The target is a type II toxin-antitoxin system PemK/MazF family toxin from a Patescibacteria bacterium.

Target sequence: MQNKNIHSSDIWLVSSDPSVGREYVGVRPAVVIQQEFLPEVGGLYTVMLMGSYKQKRWKHDVLVQTSEVNHLRKPTLVKVQHIQSYDVSRFIRKIGMLEDQWFLLIQEYLRSHFGL

Starting minibinder sequence: SREEKLSKLSPEERRIVRIVLAVVDNGGDEETLEHISYLPGIQILPDYSVLFRSKKGEIFIFN

Predicted starting complex, target first:
Amino acid sequence: MQNKNIHSSDIWLVSSDPSVGREYVGVRPAVVIQQEFLPEVGGLYTVMLMGSYKQKRWKHDVLVQTSEVNHLRKPTLVKVQHIQSYDVSRFIRKIGMLEDQWFLLIQEYLRSHFGL
Amino acid sequence: SREEKLSKLSPEERRIVRIVLAVVDNGGDEETLEHISYLPGIQILPDYSVLFRSKKGEIFIFN
């Protein structure tokens, strides 16, 4: 798997299936929540998984509206409790970038969640 | 055959199409099927065949 230019606030389509030996059962958007200090090639990137606006919304989830920046085709939830660290190989394709107005809400949740 | 068609694609295109075929073949749920539409050149047809338009403009249909 080639090294990709994965940056904080990027929205990527990811393979969310943890199973080894099963090909890509789960595929969904995810927002990169770690800072720009990226790991070396083949490192792990921390994301919050995203889901359909039709899913049950936990009160701190962020409902992201579509825009020319994020390139989402429908309103999409950031599932703020669904934090994963994924190898570069799980990143399929960049969709867009999450705007600061939504990203700041995610950061505020994380700060509160971790007591920082 | 699928493999014959796949062999005509670039490695990255082949990877993308294999991901989509795996989702479709395993009866991917509604959300996953919606999400794979973000992949370039991919269209899921009503019969769940996969249409792929390559960067060269060639169209492939995978049944």

Nothing here comes from the bench: the structures and all effects on binding are computed predictions.

## Step 1: position 32

Q: Binder T32, in helix 3, rests against target V27. What does T to S at position 32 do?

A: Predicted affinity is about the same, so the starting design remains the parent sequence, the best so far. Serine trades the packing for a hydrogen bond to the V27 backbone, and the two may roughly cancel.

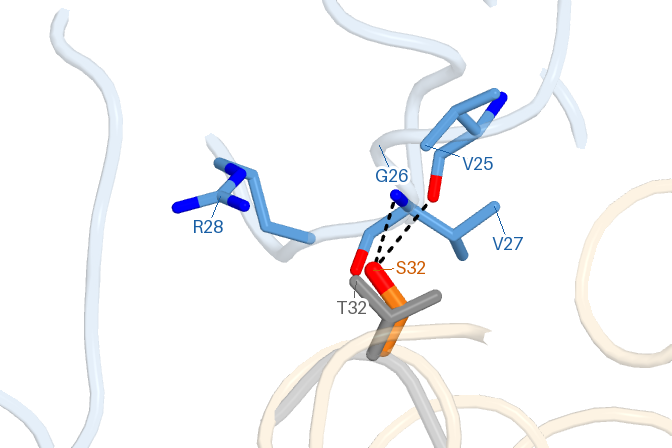
T to S at position 32 near target V27, with the old side chain gray, the new one orange and target residues blue. Throughout, dashed lines are the polar contacts of just the one model drawn; only those that persist from model to model count as bonds in the text.

## Step 2: position 40

Q: Binder P40, in the loop after helix 3, leans on target R93. How does P to K at position 40 fare?

A: It underperforms in silico and is dropped. Lysine still touches R93 but brings a positive charge close to it. Repulsion is a likely cost, as is losing proline's backbone rigidity.

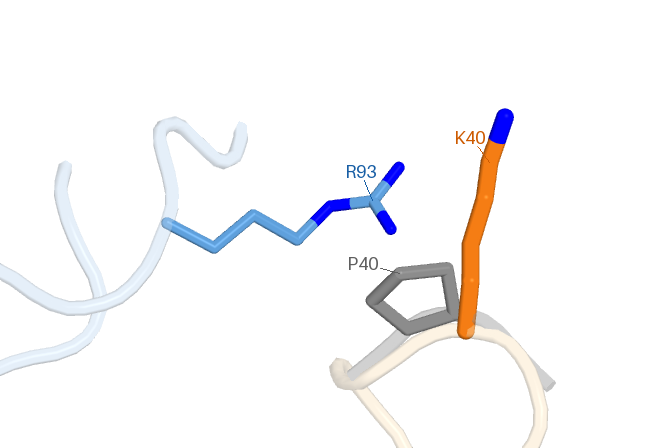
P to K at position 40, beside target R93.

## Step 3: positions 31 and 40

Q: Binder E31, in helix 3, sits against target S52 and hydrogen-bonds to its backbone and to Q55, while binder P40 touches target R93. What about E to Y at position 31 with P to Y at position 40?

A: Predicted affinity falls sharply, and neither substitution is kept. The binder no longer has a reliable placement on the target, so its contacts cannot show which tyrosine is responsible.

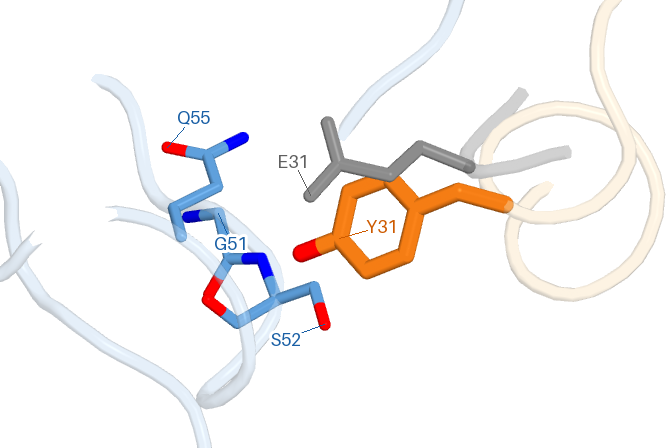
E to Y at position 31, overlaid on the parent's pose near target S52 and Q55.

## Step 4: positions 31 and 37

Q: In helix 3, binder E31 engages target S52 and Q55, and binder S37 hydrogen-bonds to target R73 through both backbone and side chain. What follows from E to P at position 31 with S to W at position 37?

A: The variant is a much poorer predicted binder and is discarded. Its bound arrangement is uncertain. Proline cannot make glutamate's hydrogen bonds and tryptophan may crowd R73, but the effects cannot be separated.

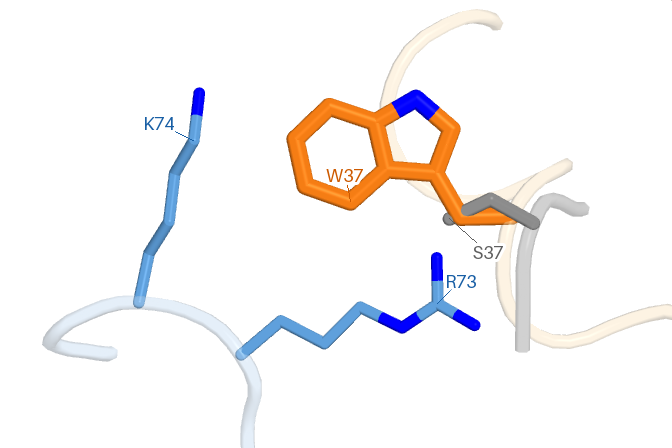
S to W at position 37, with target R73 and K74.

## Step 5: positions 38 and 40

Q: Binder Y38 ends helix 3, nestling against target L13, L72, R73 and I95 and hydrogen-bonding to the R73 backbone. Binder P40 meets target R93. What comes of Y to V at position 38 with P to A at position 40?

A: The modelled interface deteriorates severely, and the parent sequence stands. No dependable complex emerges. Valine is probably too short to span tyrosine's site, and alanine may loosen the loop.

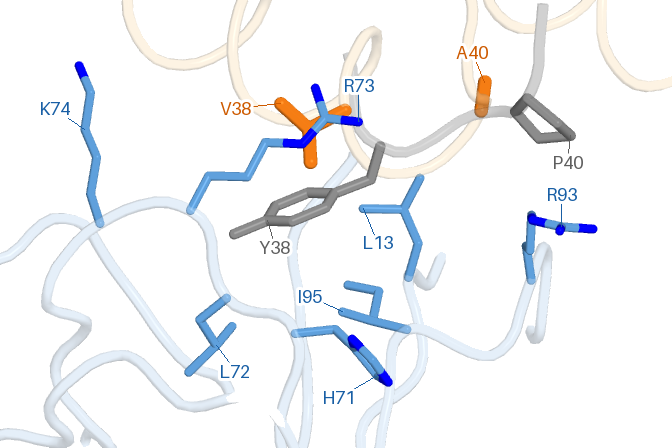
Y to V at position 38 and P to A at position 40, overlaid on the parent's pose near target L13, R73, R93 and I95.

## Step 6: position 40

Q: Binder P40 lies against target R93. What does P to L at position 40 do by itself?

A: Predicted affinity decreases steeply, so proline stays. The binder's position becomes unclear. Since an uncharged, hydrophobic replacement also loses ground, proline's value may lie in shaping the loop.

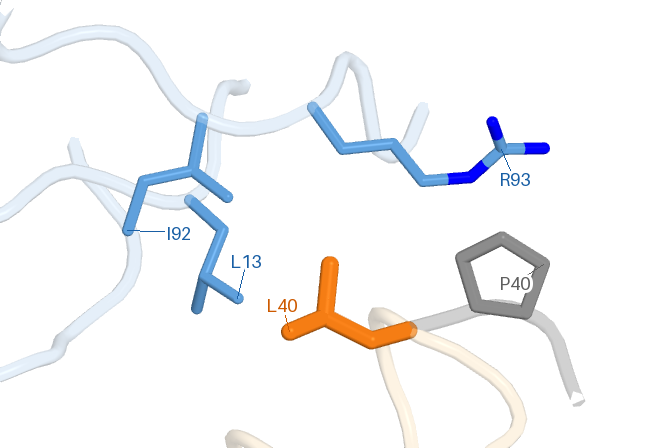
P to L at position 40, overlaid on the parent's pose near target L13, I92 and R93.

## Step 7: position 34

Q: Binder E34, in helix 3, lies along target K74 and forms a salt bridge with it. What is the effect of E to A at position 34?

A: The variant underperforms badly in silico and is set aside. It has no trustworthy docked structure. Alanine removes both charge and reach, suggesting that the pairing with K74 is an important anchor.

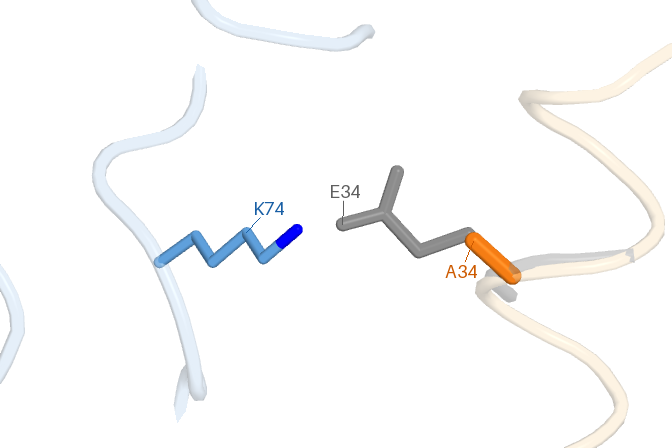
E to A at position 34, overlaid on the parent's pose beside target K74.

## Step 8: positions 22 and 41

Q: Binder A22, in helix 2, only grazes target E23, and binder G41, in a loop, has no lasting target contact. What happens with A to S at position 22 and G to E at position 41?

A: Predicted affinity rises greatly, and this becomes the parent sequence. Binder E41 forms a salt bridge with target R93, while S22 merely brushes target Y24. Elsewhere, binder I16 settles on target I92 and binder D29 pairs with target R22.

The E41 charge pair is a plausible cause, though neither substitution is tested alone. Binder P40 stops packing against R93, which fits the idea that proline matters mainly for loop shape.

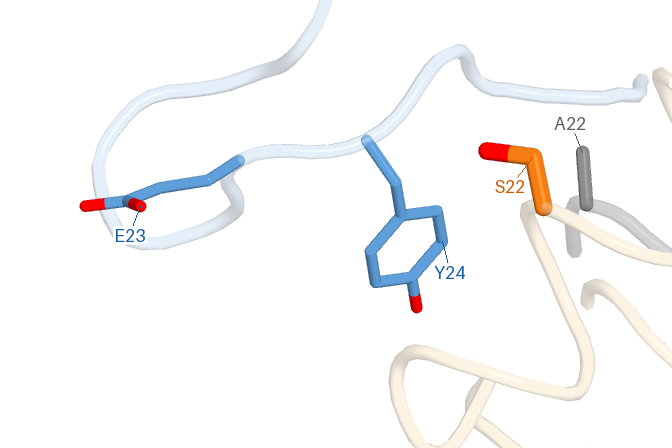
A to S at position 22, with target E23 and Y24.

## Step 9: position 28

Q: Binder G28, in the loop before helix 3, makes glancing contact with target Y24. Does G to L at position 28 change anything?

A: Predicted affinity holds level, and glycine is retained. Leucine finds no stable partner on the target, so its hydrophobic surface probably goes unused.

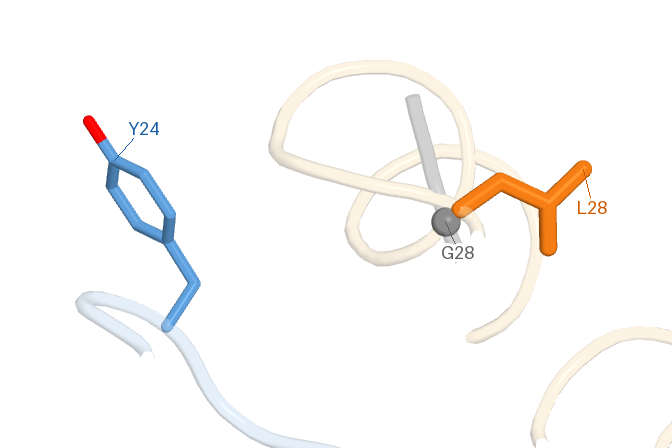
G to L at position 28, near target Y24.

## Step 10: positions 12 and 31

Q: Binder E12, in helix 2, skims target K4 and I92, and binder E31 hydrogen-bonds to target S52 and Q55. How do E to I at position 12 and E to K at position 31 fare?

A: The result is a poorer predicted binder and is not kept. I12 makes no consistent contact, and K31 touches Q55 without glutamate's hydrogen bonds. Binder Y38 also loses its hold on target L13 and the R73 backbone. These losses may explain the decline, but either substitution could contribute.

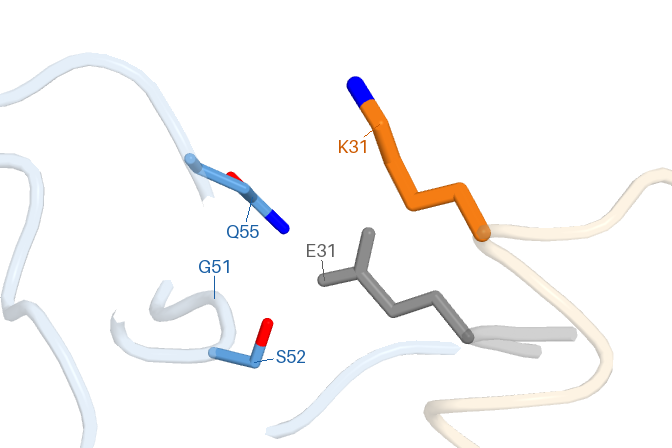
E to K at position 31, with target G51, S52 and Q55.

## Step 11: positions 16 and 35

Q: Binder I16, in helix 2, contacts target I92. Binder H35, in helix 3, lies over target V27, R28 and P29 and hydrogen-bonds to the V27 backbone. What do I to T at position 16 and H to Y at position 35 bring?

A: The pair matches the parent sequence in silico and is not adopted. T16 hardly reaches I92. Y35 keeps histidine's packing partners but hydrogen-bonds to the backbone of target S52 instead. The site seems to accept a larger ring, although one substitution could be masking the other.

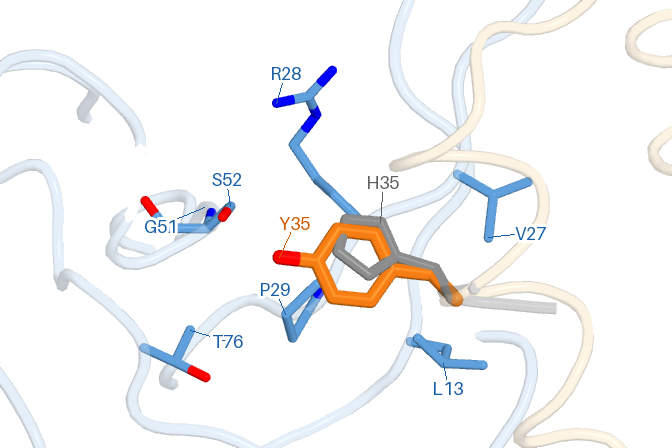
H to Y at position 35, among target V27, R28, P29 and S52.

## Step 12: position 32

Q: Binder T32 still sits on target V27. How does T to S at position 32 behave in the current parent sequence?

A: Again predicted affinity hardly moves, and threonine stays. This time serine both touches V27 and hydrogen-bonds to its backbone. Threonine's extra methyl group appears dispensable in both backgrounds.

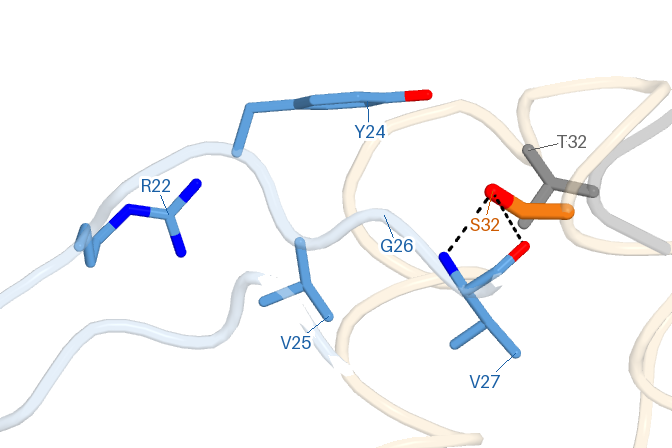
T to S at position 32, near target Y24, V25, G26 and V27.

## Step 13: position 39

Q: Binder L39, in the loop just past helix 3, fits against target L13, I92 and R93. What about L to I at position 39?

A: The variant is a comparable predicted binder, leaving the parent sequence in place. Isoleucine holds L13 and I92 but lets go of R93. Similar hydrophobic bulk seems enough for this patch.

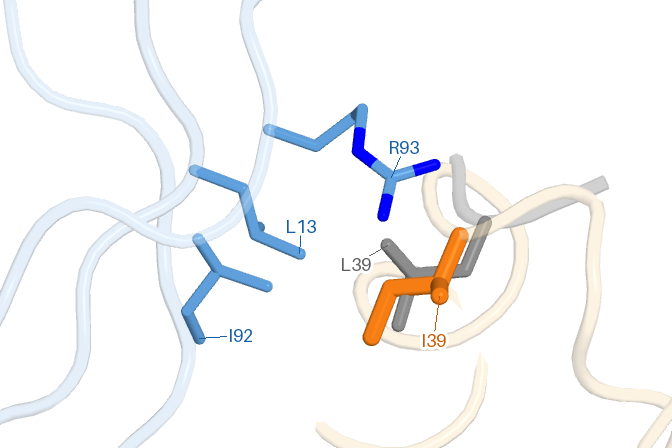
L to I at position 39, with target L13, I92 and R93.

## Step 14: positions 22 and 23

Q: In helix 2, binder S22 brushes target Y24 and binder V23 presses against it. What results from S to Y at position 22 with V to Y at position 23?

A: Predicted affinity decreases, and both are dropped. Y22 only grazes target D17. Y23 reaches target S15, G26 and V27 and hydrogen-bonds to S15 and the D17 backbone. However, binder N26 loses target Y24, and binder D29 loses its salt bridge with target R22. The bulky rings may disrupt more than they add.

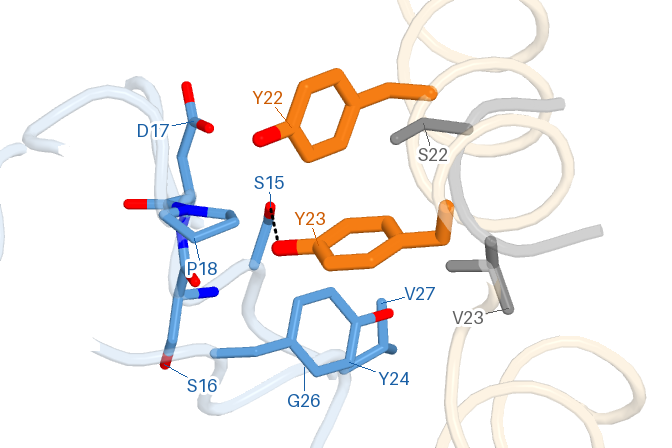
V to Y at position 23 and S to Y at position 22, near target S15, D17, Y24 and V27.

## Step 15: position 34

Q: Binder E34 forms a salt bridge with target K74. What does the shorter side chain from E to D at position 34 do?

A: Predicted affinity is essentially unchanged, and glutamate remains. Aspartate preserves the salt bridge. Set beside alanine in step 7, this suggests that negative charge matters more here than exact length.

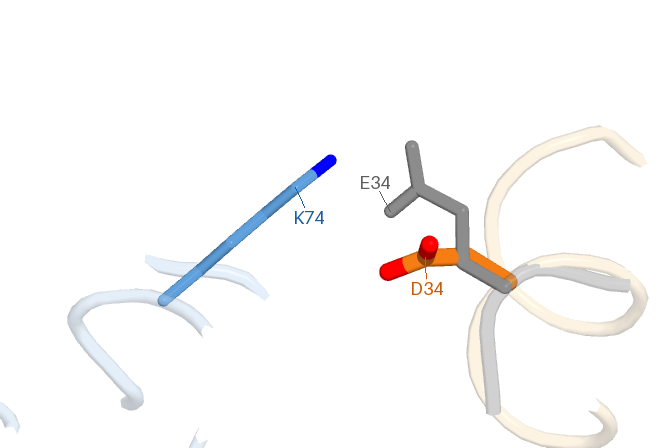
E to D at position 34, beside target K74.

## Step 16: position 35

Q: Binder H35 covers target V27, R28 and P29, with a hydrogen bond to the V27 backbone. How does H to W at position 35 fare?

A: The modelled interface improves, giving a new parent sequence. Tryptophan gives up the hydrogen bond but keeps those packing partners and extends to target L13, G51 and T76. Its broad ring probably fills the site more completely, outweighing contacts lost by binder I16, V23 and D29.

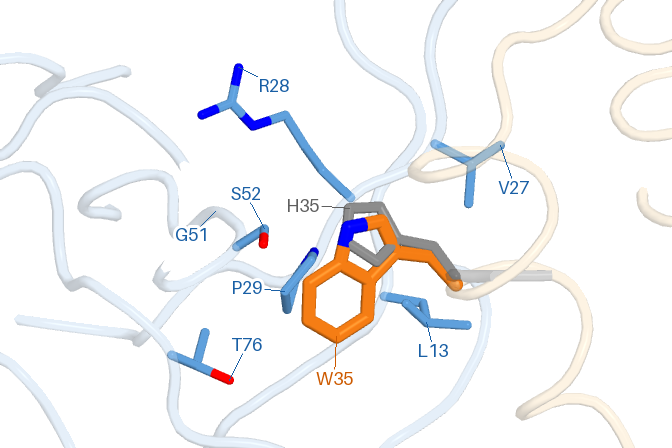
H to W at position 35, among target L13, V27, R28, P29, G51 and T76.

## Step 17: positions 16 and 38

Q: Binder I16 now only skims target I92 and R93. Binder Y38 lies against target R73 and I95 and hydrogen-bonds to the R73 backbone. What happens with I to L at position 16 and Y to Q at position 38?

A: Predicted affinity falls a long way, so neither is carried forward. L16 remains peripheral. Q38 touches and hydrogen-bonds to R73 but misses I95, and binder W35 loses target V27. Removing the aromatic ring is a likely cause, consistent with step 5, though position 38 is never changed alone.

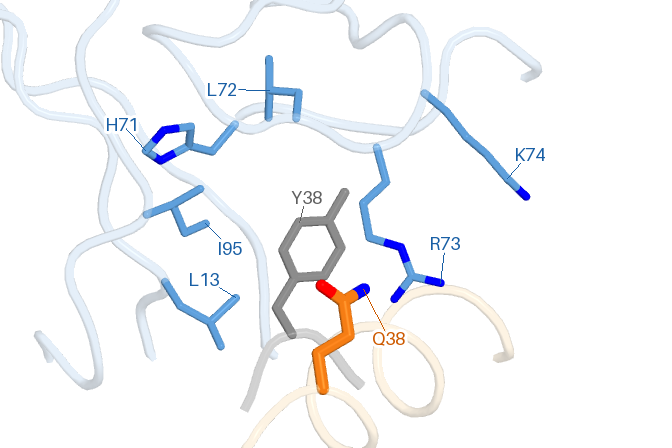
Y to Q at position 38, with target L13, L72, R73 and I95.

## Step 18: positions 19 and 39

Q: Binder I19, in helix 2, rests on target S15 and I92, and binder L39 on target L13, I92 and R93. What comes of I to Y at position 19 with L to Q at position 39?

A: This much poorer predicted binder is discarded. The binder shifts on the target, with Y19 meeting target Y24 and V25, and Q39 meeting target L13 and Y24. Binder R15 loses its hydrogen bonds to the backbone of target S89 and F91. Neither new residue holds I92, so compact hydrophobic side chains there may help keep the binder aligned.

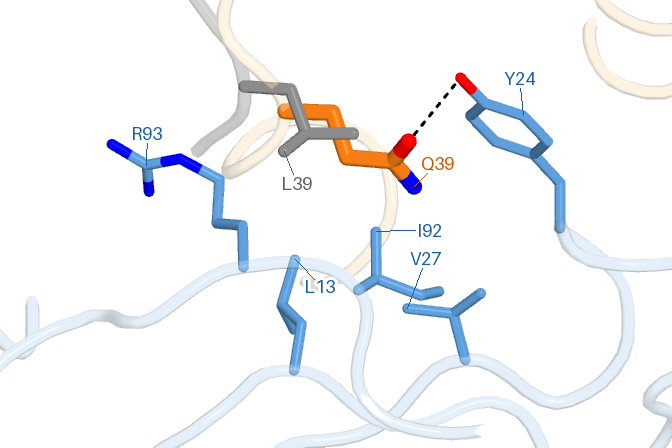
L to Q at position 39, with target L13, Y24, I92 and R93.

## Step 19: positions 26 and 31

Q: Binder N26, in helix 2, leans on target Y24, and binder E31 hydrogen-bonds to target S52 and Q55. What do N to V at position 26 and E to D at position 31 do?

A: They perform on a par with the parent sequence in silico and are not adopted. V26 keeps the Y24 contact, D31 scarcely reaches S52 and Q55, and binder S22 gains contact with target V25. Glutamate's hydrogen bonds may therefore be dispensable, unless the other changes compensate.

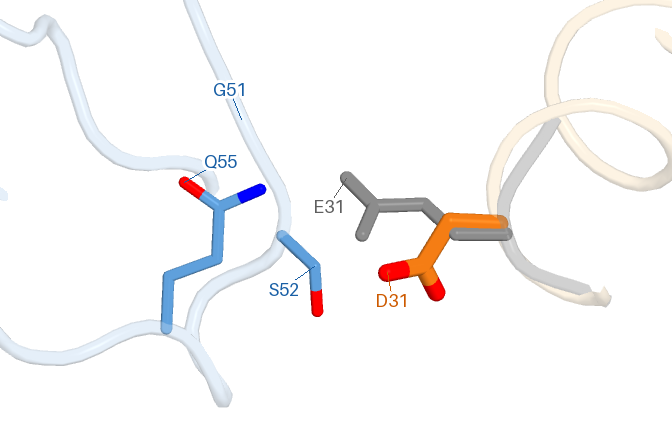
E to D at position 31, near target G51, S52 and Q55.

## What this target wants

The best design is the one from step 16, which far outperforms the start in silico and has a confidently modelled interface. It carries A to S at position 22, H to W at position 35 and G to E at position 41.

Final sequence: SREEKLSKLSPEERRIVRIVLSVVDNGGDEETLEWISYLPEIQILPDYSVLFRSKKGEIFIFN

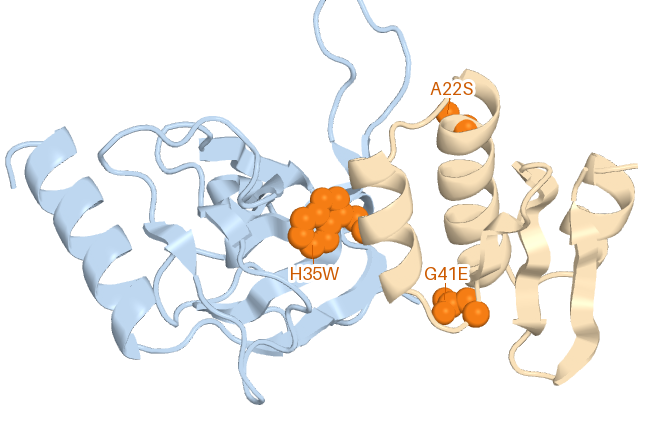
The whole final complex, with the target pale blue, the binder pale orange and side chains that differ from the start as orange spheres.

The predictions favor an interface built on binder helix 3 and the following loop. At position 35 they prefer tryptophan, spread over the target surface around V27, P29 and T76. Position 34 calls for an acid facing target K74, and either glutamate or aspartate serves. Position 40 does best as proline.

Evidence from paired substitutions is less direct. It favors tyrosine at 38 against target R73 and I95, glutamate at 41 opposite target R93 (introduced with serine at 22), and an acid at 31. Near target I92, it favors isoleucine at 19 and leucine or isoleucine at 39. Binder R15 and S37 supply hydrogen bonds, but neither is tested alone. Position 32 accepts threonine or serine.

The predictions argue against removing the charge at 34, replacing the proline at 40, shrinking the ring at 38, or putting tyrosines at both 22 and 23. Added bulk appears to help where the target has room for it, as at position 35.